# Nanobody substitutions against a bacterial nucleotidyltransferase domain

Target, a bacterial polymerase beta nucleotidyltransferase domain-containing protein: MDAAAHPALARLVALGGQDPDVLAVLLFGSRARGEASPESDIDVCLVLAGEPRSDLERAQKRLDYLAYSDLDVAVFQSLPLHIRSRVLKEGQVLFARDEEALYDVAFRTARAWEGFRHIHRQYLDEVSRG

Starting nanobody: QVQLQESGGGLVQAGGSLRLSCAASGYTISNLYTGWYRQAPGKEREFVAAITLSGRPDYADSVKGRFTISRDNAKNTVYLQMNSLKPEDTAVYYCAAVGLVRGLQMYWGQGTQVTVSS

This is the structural model for those sequences.
């Protein structure tokens, strides 16, 4: 909400706005999951634009932004589906290059999550050795 | 604050037609990515149809050719025309939308019952 009160956040938003690979920058506030989760501490989430990218390309983009500030940065397309759904639900959009494209991402994520919810719950219940 | 109100549900014989309406308030419908979901007894909520901000429709395979989604910006309303209804279409139908209000989450209506009898 108030990026001006957080200079590091304002700088990340500005960097994202100048980066044609970035469709949107979301603020994802403190996350309280009832149990351990590797995605519970995301501060900023980058939604990347355009063509599918390799895991390496997404990781490099994340590292570029991490080098720029102390904020924790995630790439949306690298997150598990249930976390992507939560980021969209709970996150605040600080920048969007193309609102219709972002709404497409949000709607398709929600659509996929609705179709996957029972499988995801069952998988979590079976959290045993891989 | 986005509010969605469905109407037009009811009891209809197999092969019949119904037209559902989803009236939006608190936001302009042309700024919402709007669609329909349905939930039959004992099942998860499933996607039916959606219309993009630019007006492009998308449909679940099970309803293609039978259902048509449309939007009337002047009435701030999205419609679902349901033809050739089957007993399998029996469900509570929910209007759903995404818009930049407070985050990017689905907003849901209260639902309207559609019952198709054989």
């Amino acid at each position: 909400m108030d990026a001006a009160a957080h200079p590091a956040l304002a700088r990340l938003v500005a960097l994202g706005g100048q980066d044609p690979d970035v469709l949107a920058v979301l603020l994802f506030g403190s996350r309280a999951r009832g149990e351990a989760s590797p995605e519970s501490d995301i501060d900023v989430c980058l939604v990347l634009a355009g063509e599918p990218r390799s895991d390496l390309e997404r990781a490099q983009k994340r590292l570029d932004y991490l080098a720029y500030s102390d904020l924790d940065v995630a790439v949306f397309q690298s997150l598990p589906l249930h976390i992507r759904s939560r980021v969209l639900k709970e996150g605040q959009v600080l920048f969007a290059r193309d609102e219709e494209a972002l709404y497409d991402v949000a709607f398709r994520t929600a659509r996929a999550w609705e179709g996957f919810r029972h499988i995801h719950r069952q998988y979590l219940d079976e959290v045993s050795r891989g | 604050q986005v509010q969605l109100q469905e109407s037009g549900g009811g009891l209809v014989q197999a092969g019949g037609s119904l037209r559902l309406s989803c009236a939006a308030s608190g936001y302009t419908i042309s700024n919402l990515y709007t669609g329909w979901y349905r939930q039959a007894p004992g099942k998860e909520r499933e996607f039916v149809a959606a219309i993009t901000l630019s007006g492009r429709p998308d449909y679940a395979d099970s309803v293609k050719g039978r259902f048509t989604i449309s939007r009337d910006n002047a009435k701030n309303t999205v419609y679902l025309q349901m033809n050739s209804l089957k007993p399998e279409d029996t469900a509570v139908y929910y209007c759903a939308a995404v818009g930049l209000v407070r985050g990017l989450q689905m907003y849901w209506g209260q639902g309207t019952q559609v019952t198709v009898s054989s």

The site is mostly helical. The nanobody's Tyr33, Phe47, Ala50, Val98 and Met106 gather around the target's Phe107, while its CDR3 reaches target Leu88, Val93 and Tyr103. Target Glu100, Asp104 and Arg111 supply polar contacts.

All structures and binding outcomes here come from computation, not measurement. Numbering runs sequentially along each chain, without an antibody scheme. Every substitution is in the nanobody and is compared with the baseline, the best design so far.

## Trial 1

Tyr33→His + Gly35→Leu is predicted to bind more weakly, with no reliable pose. In CDR1, Tyr33 lies against target Tyr103, Asp104 and Phe107 and hydrogen-bonds to Asp104. Histidine may fall short of these contacts, or leucine may crowd Phe107, which Gly35 only grazes.

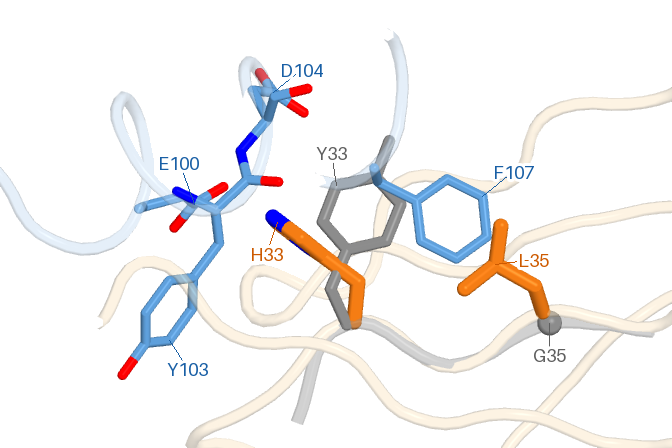
Tyr33→His + Gly35→Leu laid onto the baseline pose, with old side chains gray, new ones orange and target Glu100, Tyr103, Asp104 and Phe107 blue. Each close-up shows one of several predicted models, with close polar atoms joined by dashes; some don't hold up in repeat predictions, and the text doesn't count them.

## Trial 2

Leu104→Met + Gln105→Glu + Met106→Phe comes out behind in the prediction, and its placement is uncertain. In the baseline, Leu104 nestles among target Leu88, Val93, Leu102 and Tyr103, with a backbone hydrogen bond to Leu88. Gln105 meets target Lys89, and Met106 meets Phe107 and Ala110. Any of these CDR3 changes could disturb the fit.

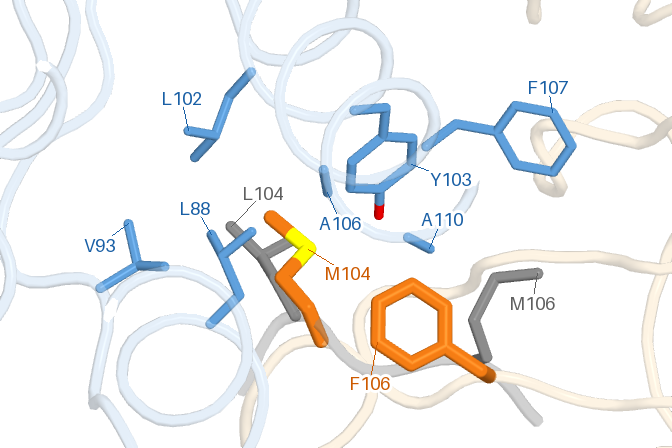
Leu104→Met and Met106→Phe near target Leu88, Leu102, Tyr103 and Phe107.

## Trial 3

Weaker binding is predicted for Val98→Thr + Leu104→Glu, which finds no dependable pose. Threonine brings a hydroxyl to the contact with target Phe107, and glutamate puts a charge where leucine sat among hydrophobic residues. Burying either polar group is plausibly costly.

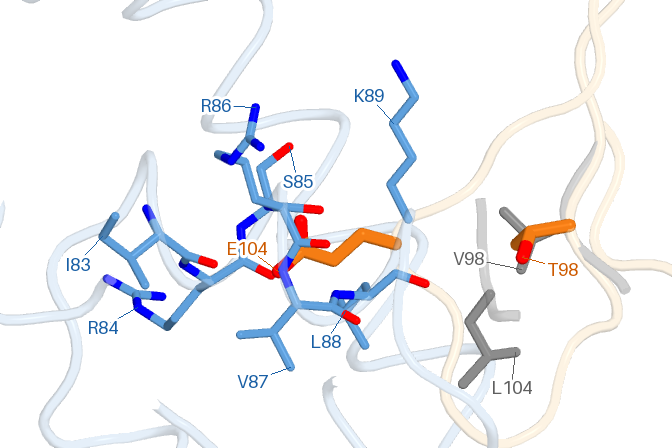
Val98→Thr + Leu104→Glu laid onto the baseline pose, with target residues Ile83 through Lys89.

## Trial 4

Asn31→Arg + Thr52→Ser + Val98→Leu is predicted to bind more tightly and becomes the baseline. Asn31 only brushed target Tyr103, whereas arginine forms a salt bridge with Glu99. Ser52 hydrogen-bonds to target Glu100, which threonine hardly reached. Leu98 keeps the Phe107 contact and adds target Ala106.

Elsewhere, nanobody Arg45 and Trp108 engage target Glu114, while Leu104 loses Val93 and Met106 loses Ala110. Better polar pairing and fuller packing may both help, but their shares cannot be separated.

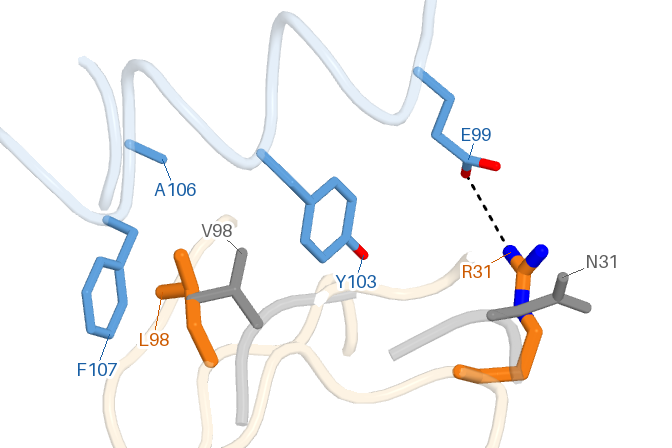
Val98→Leu and Asn31→Arg with target Glu99, Tyr103, Ala106 and Phe107.

## Trial 5

With Leu53→Glu, predicted binding is far weaker and the pose is unresolved. This CDR2 leucine rests against target Glu99 and Tyr103. Glutamate probably gives up hydrophobic contact while bringing negative charge close to Glu99 and Glu100.

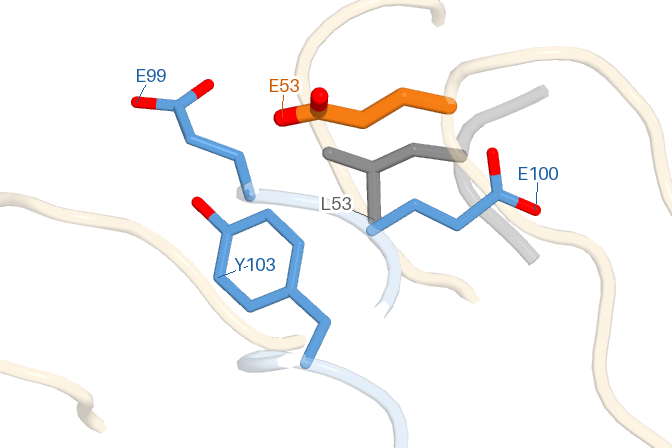
Leu53→Glu beside target Glu99, Glu100 and Tyr103.

## Trial 6

Gln105→Asn comes out ahead in the prediction and is carried forward. The shorter amide only skims target Lys89, which glutamine leaned against. The contacts do not explain the gain.

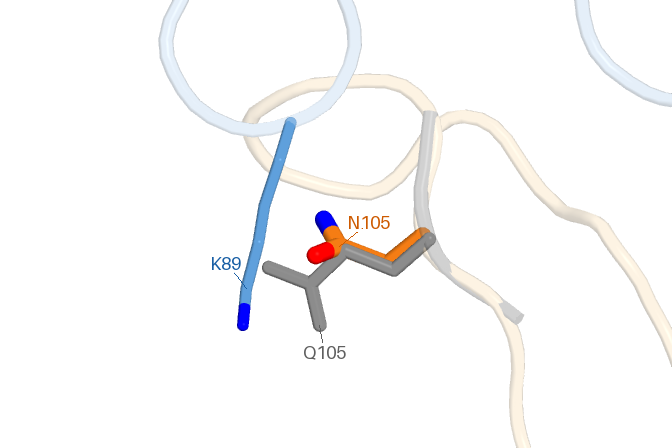
Gln105→Asn beside target Lys89.

## Trial 7

Leu98→Thr + Gly103→Asn + Leu104→Tyr falls far behind in the prediction, without a trustworthy pose. Threonine removes the leucine that covers target Ala106 and Phe107. Asparagine adds a side chain near target Lys89 and Gly91, and tyrosine brings a hydroxyl to the pocket beside Leu88. Added polarity at positions 98 and 104 is a possible cause.

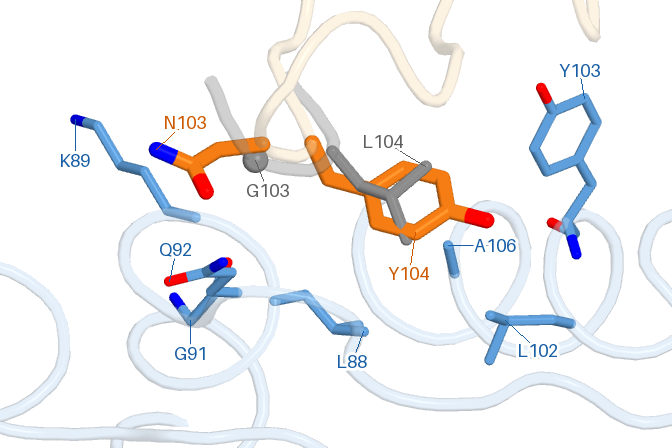
Leu104→Tyr and Gly103→Asn near target Leu88, Lys89, Gly91, Leu102 and Tyr103.

## Trial 8

Ser52→Lys + Leu53→Arg + Leu104→Ser is predicted to bind much more weakly. Lys52 forms a salt bridge with target Asp104, and Arg53 with Glu99 and Glu100. However, the Arg31–Glu99 bridge disappears, as do the hydrogen bonds from nanobody Ser52 and Ser54 to Glu100.

Ser104 keeps the backbone bond and contact with target Leu88 but loses Leu102, Tyr103 and Ala106. The new charge pairs apparently cannot offset these losses.

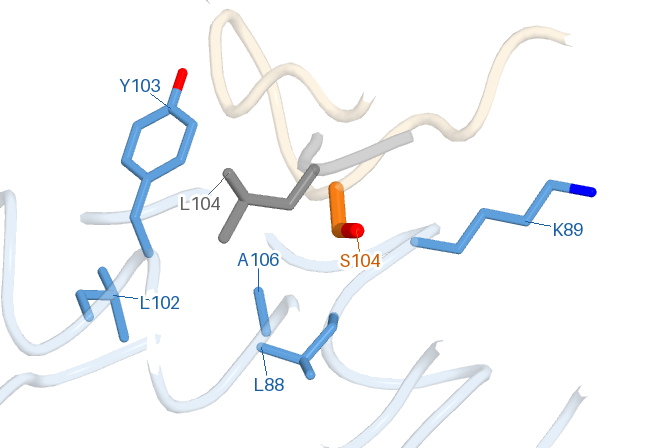
Leu104→Ser with target Leu88, Leu102, Tyr103 and Ala106.

## Trial 9

The prediction puts Tyr33→Phe + Leu100→Arg + Leu104→Gly far behind, with no settled pose. Phenylalanine lacks the hydroxyl to bond with target Asp104, and glycine has no side chain to fill the Leu88 pocket. Arginine adds charge where Leu100 makes a backbone hydrogen bond to target Tyr103. Each could contribute.

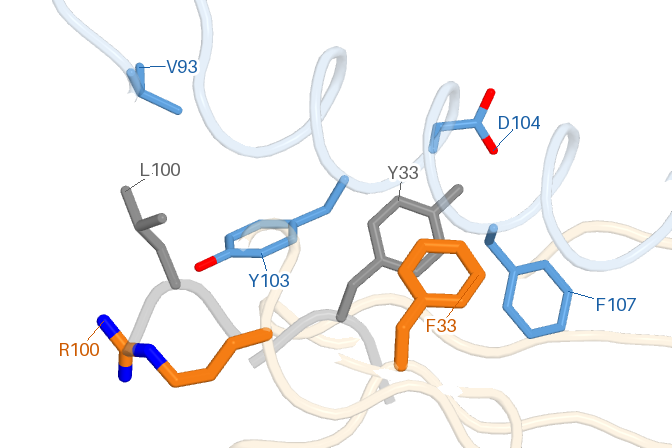
Tyr33→Phe and Leu100→Arg near target Val93, Tyr103, Asp104 and Phe107.

## Trial 10

Tyr33→Arg + Ser54→His + Leu98→Ile is predicted to bind far more weakly and cannot be placed reliably. It removes the ring that spans target Tyr103 and Phe107, along with the serine hydroxyl that bonds to Glu100. Isoleucine remains hydrophobic, but its earlier branch point may fit differently against Ala106 and Phe107.

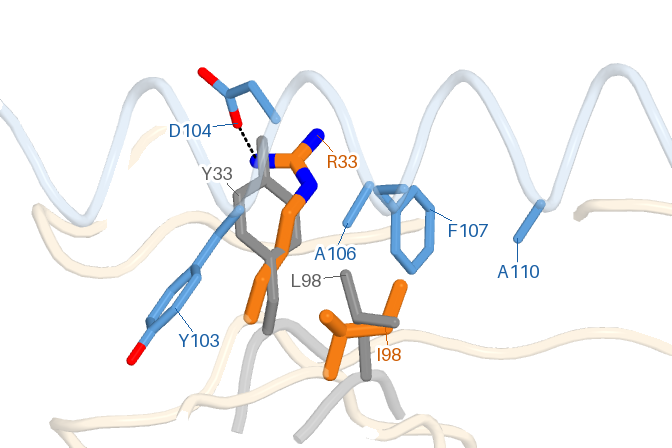
Tyr33→Arg and Leu98→Ile near target Tyr103, Asp104, Ala106 and Phe107.

## Trial 11

Tighter binding is predicted for Gly99→Leu + Leu104→Phe, making it the new baseline. Phe104 retains the backbone bond to target Leu88 and the contacts with Leu88, Leu102, Tyr103 and Ala106. Leu99, like glycine, only grazes Tyr103, but neighboring Leu100 now presses against that ring.

A larger nonpolar side chain may fill the pocket better, or Leu99 may steady the loop. Neither is tested alone.

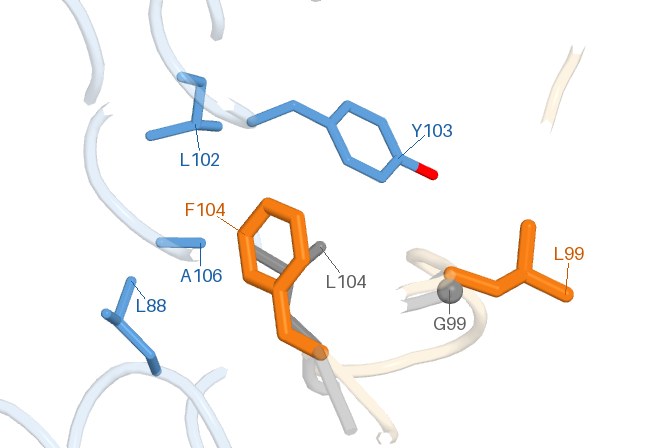
Leu104→Phe and Gly99→Leu with target Leu88, Leu102, Tyr103 and Ala106.

## Trial 12

Ser52→Val comes out far behind in the prediction. Valine cannot make serine's hydrogen bond to target Glu100 and scarcely contacts Glu100 or Asp104. The salt bridges from nanobody Arg31 to Glu99 and Arg45 to Glu114 also vanish. This acidic spot seems to suit a small hydroxyl side chain, whose loss may shift the wider interface.

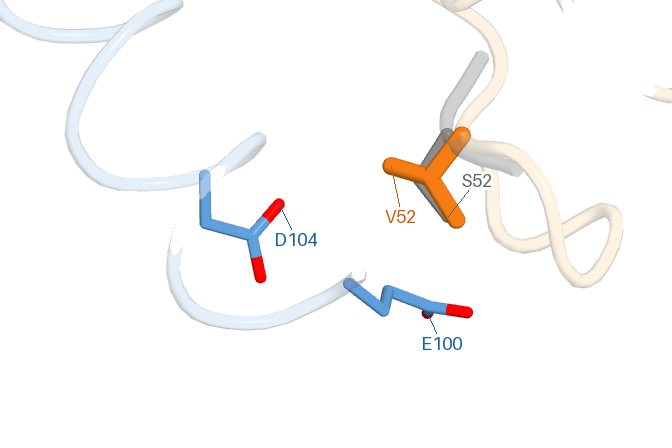
Ser52→Val beside target Glu100 and Asp104.

## Trial 13

Ser54→Glu + Arg102→Tyr leaves predicted binding about level, so the baseline stands. Glu54 keeps the backbone bond to target Glu100 but replaces the side-chain bond with a close approach of like charges. Tyr102 settles against target Gln92, which arginine only brushed, and nanobody Leu53 gains a backbone bond to Glu100. The gains and losses may cancel.

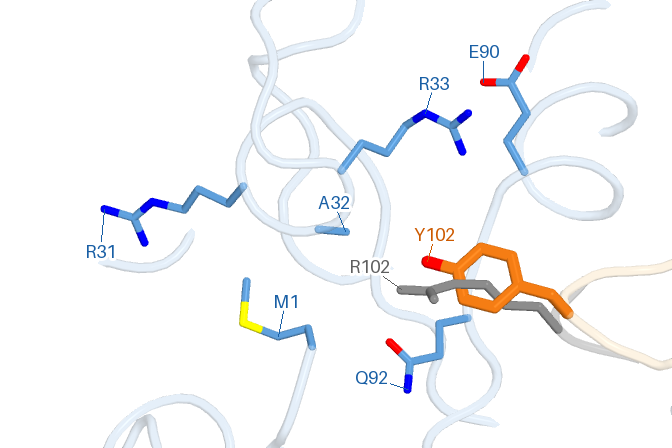
Arg102→Tyr near target Ala32, Glu90 and Gln92.

## Trial 14

Gly103→Asn makes little difference in the prediction and is not kept. Where glycine made only glancing contact, asparagine lies against target Lys89 and hydrogen-bonds to the backbones of Lys89 and Gly91. Nanobody Arg102 also gains contact with Gln92 and a backbone bond to Val93. Losing glycine's flexibility may offset these additions.

The result suggests that the large drop in trial 7 owes more to Thr98 or Tyr104.

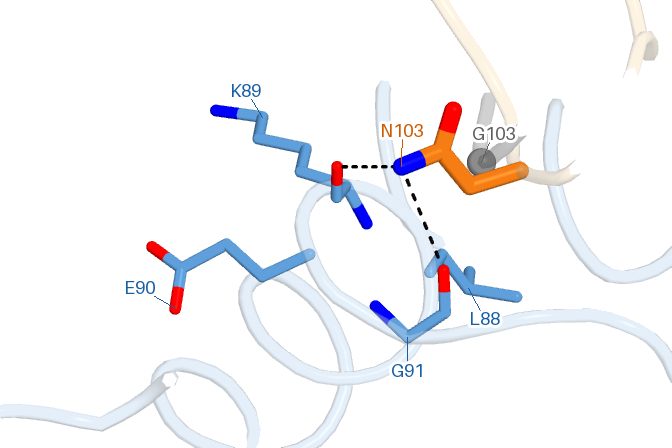
Gly103→Asn with target Leu88, Lys89, Glu90 and Gly91.

## Trial 15

Leu53→Tyr + Leu99→Trp is predicted to bind much more weakly. Tyr53 trades leucine's contact with target Tyr103 for contacts with Glu99 and Glu100, including a hydrogen bond to Glu99. Nanobody Arg31 loses its salt bridge to that glutamate, perhaps through competition. Trp99 still only skims Tyr103, so its bulk adds no evident packing.

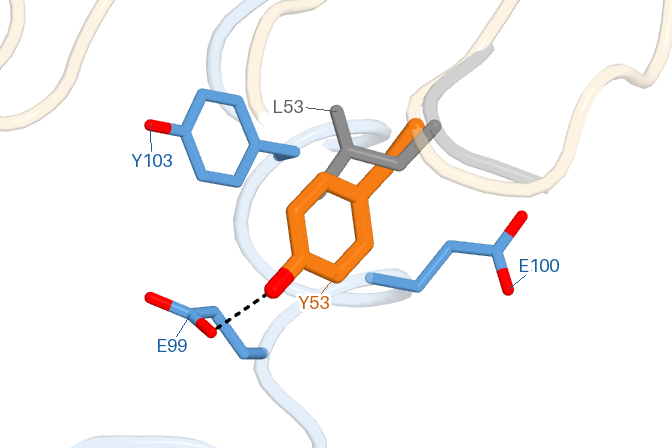
Leu53→Tyr beside target Glu99, Glu100 and Tyr103.

## The final design

The best design comes from trial 11 and carries Asn31→Arg + Thr52→Ser + Val98→Leu + Gly99→Leu + Leu104→Phe + Gln105→Asn. It is predicted to bind far more tightly than the start, with a confidently modelled interface.

Final sequence: QVQLQESGGGLVQAGGSLRLSCAASGYTISRLYTGWYRQAPGKEREFVAAISLSGRPDYADSVKGRFTISRDNAKNTVYLQMNSLKPEDTAVYYCAALLLVRGFNMYWGQGTQVTVSS

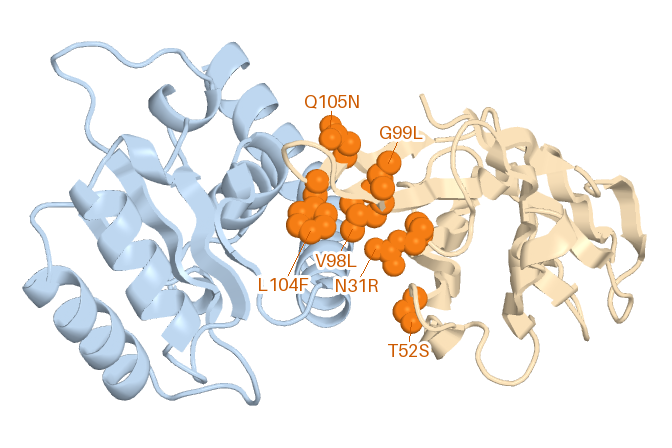
The final complex, with the target pale blue, the nanobody pale orange and side chains that differ from the start as orange spheres.

## What this target wants

The predictions favor a hydrophobic center over target Tyr103, Ala106 and Phe107, supplied by nanobody Tyr33, Phe47, Ala50, Leu53, Leu98 and Leu100. Position 104 appears to need a sizable nonpolar side chain, phenylalanine or leucine, in the pocket beside target Leu88, along with its backbone hydrogen bond. Much of this evidence comes from combined substitutions.

Around that center, they favor matched polar partners. Nanobody Ser52 and Ser54 bond to target Glu100, and Tyr33 to Asp104. Salt bridges link nanobody Arg31 to Glu99, Arg56 to Glu100 and Asp104, Arg45 to Glu114, and Asp58 to Arg111. Asparagine is preferred to glutamine at position 105.

The clearest changes to avoid are glutamate at 53 and valine at 52, each very costly alone in the predictions. Variants that replace Tyr33, put threonine at 98, or put a polar residue or glycine at 104 also fall behind. Extra hydrogen bonds and salt bridges do not ensure a predicted gain, especially when existing contacts are lost.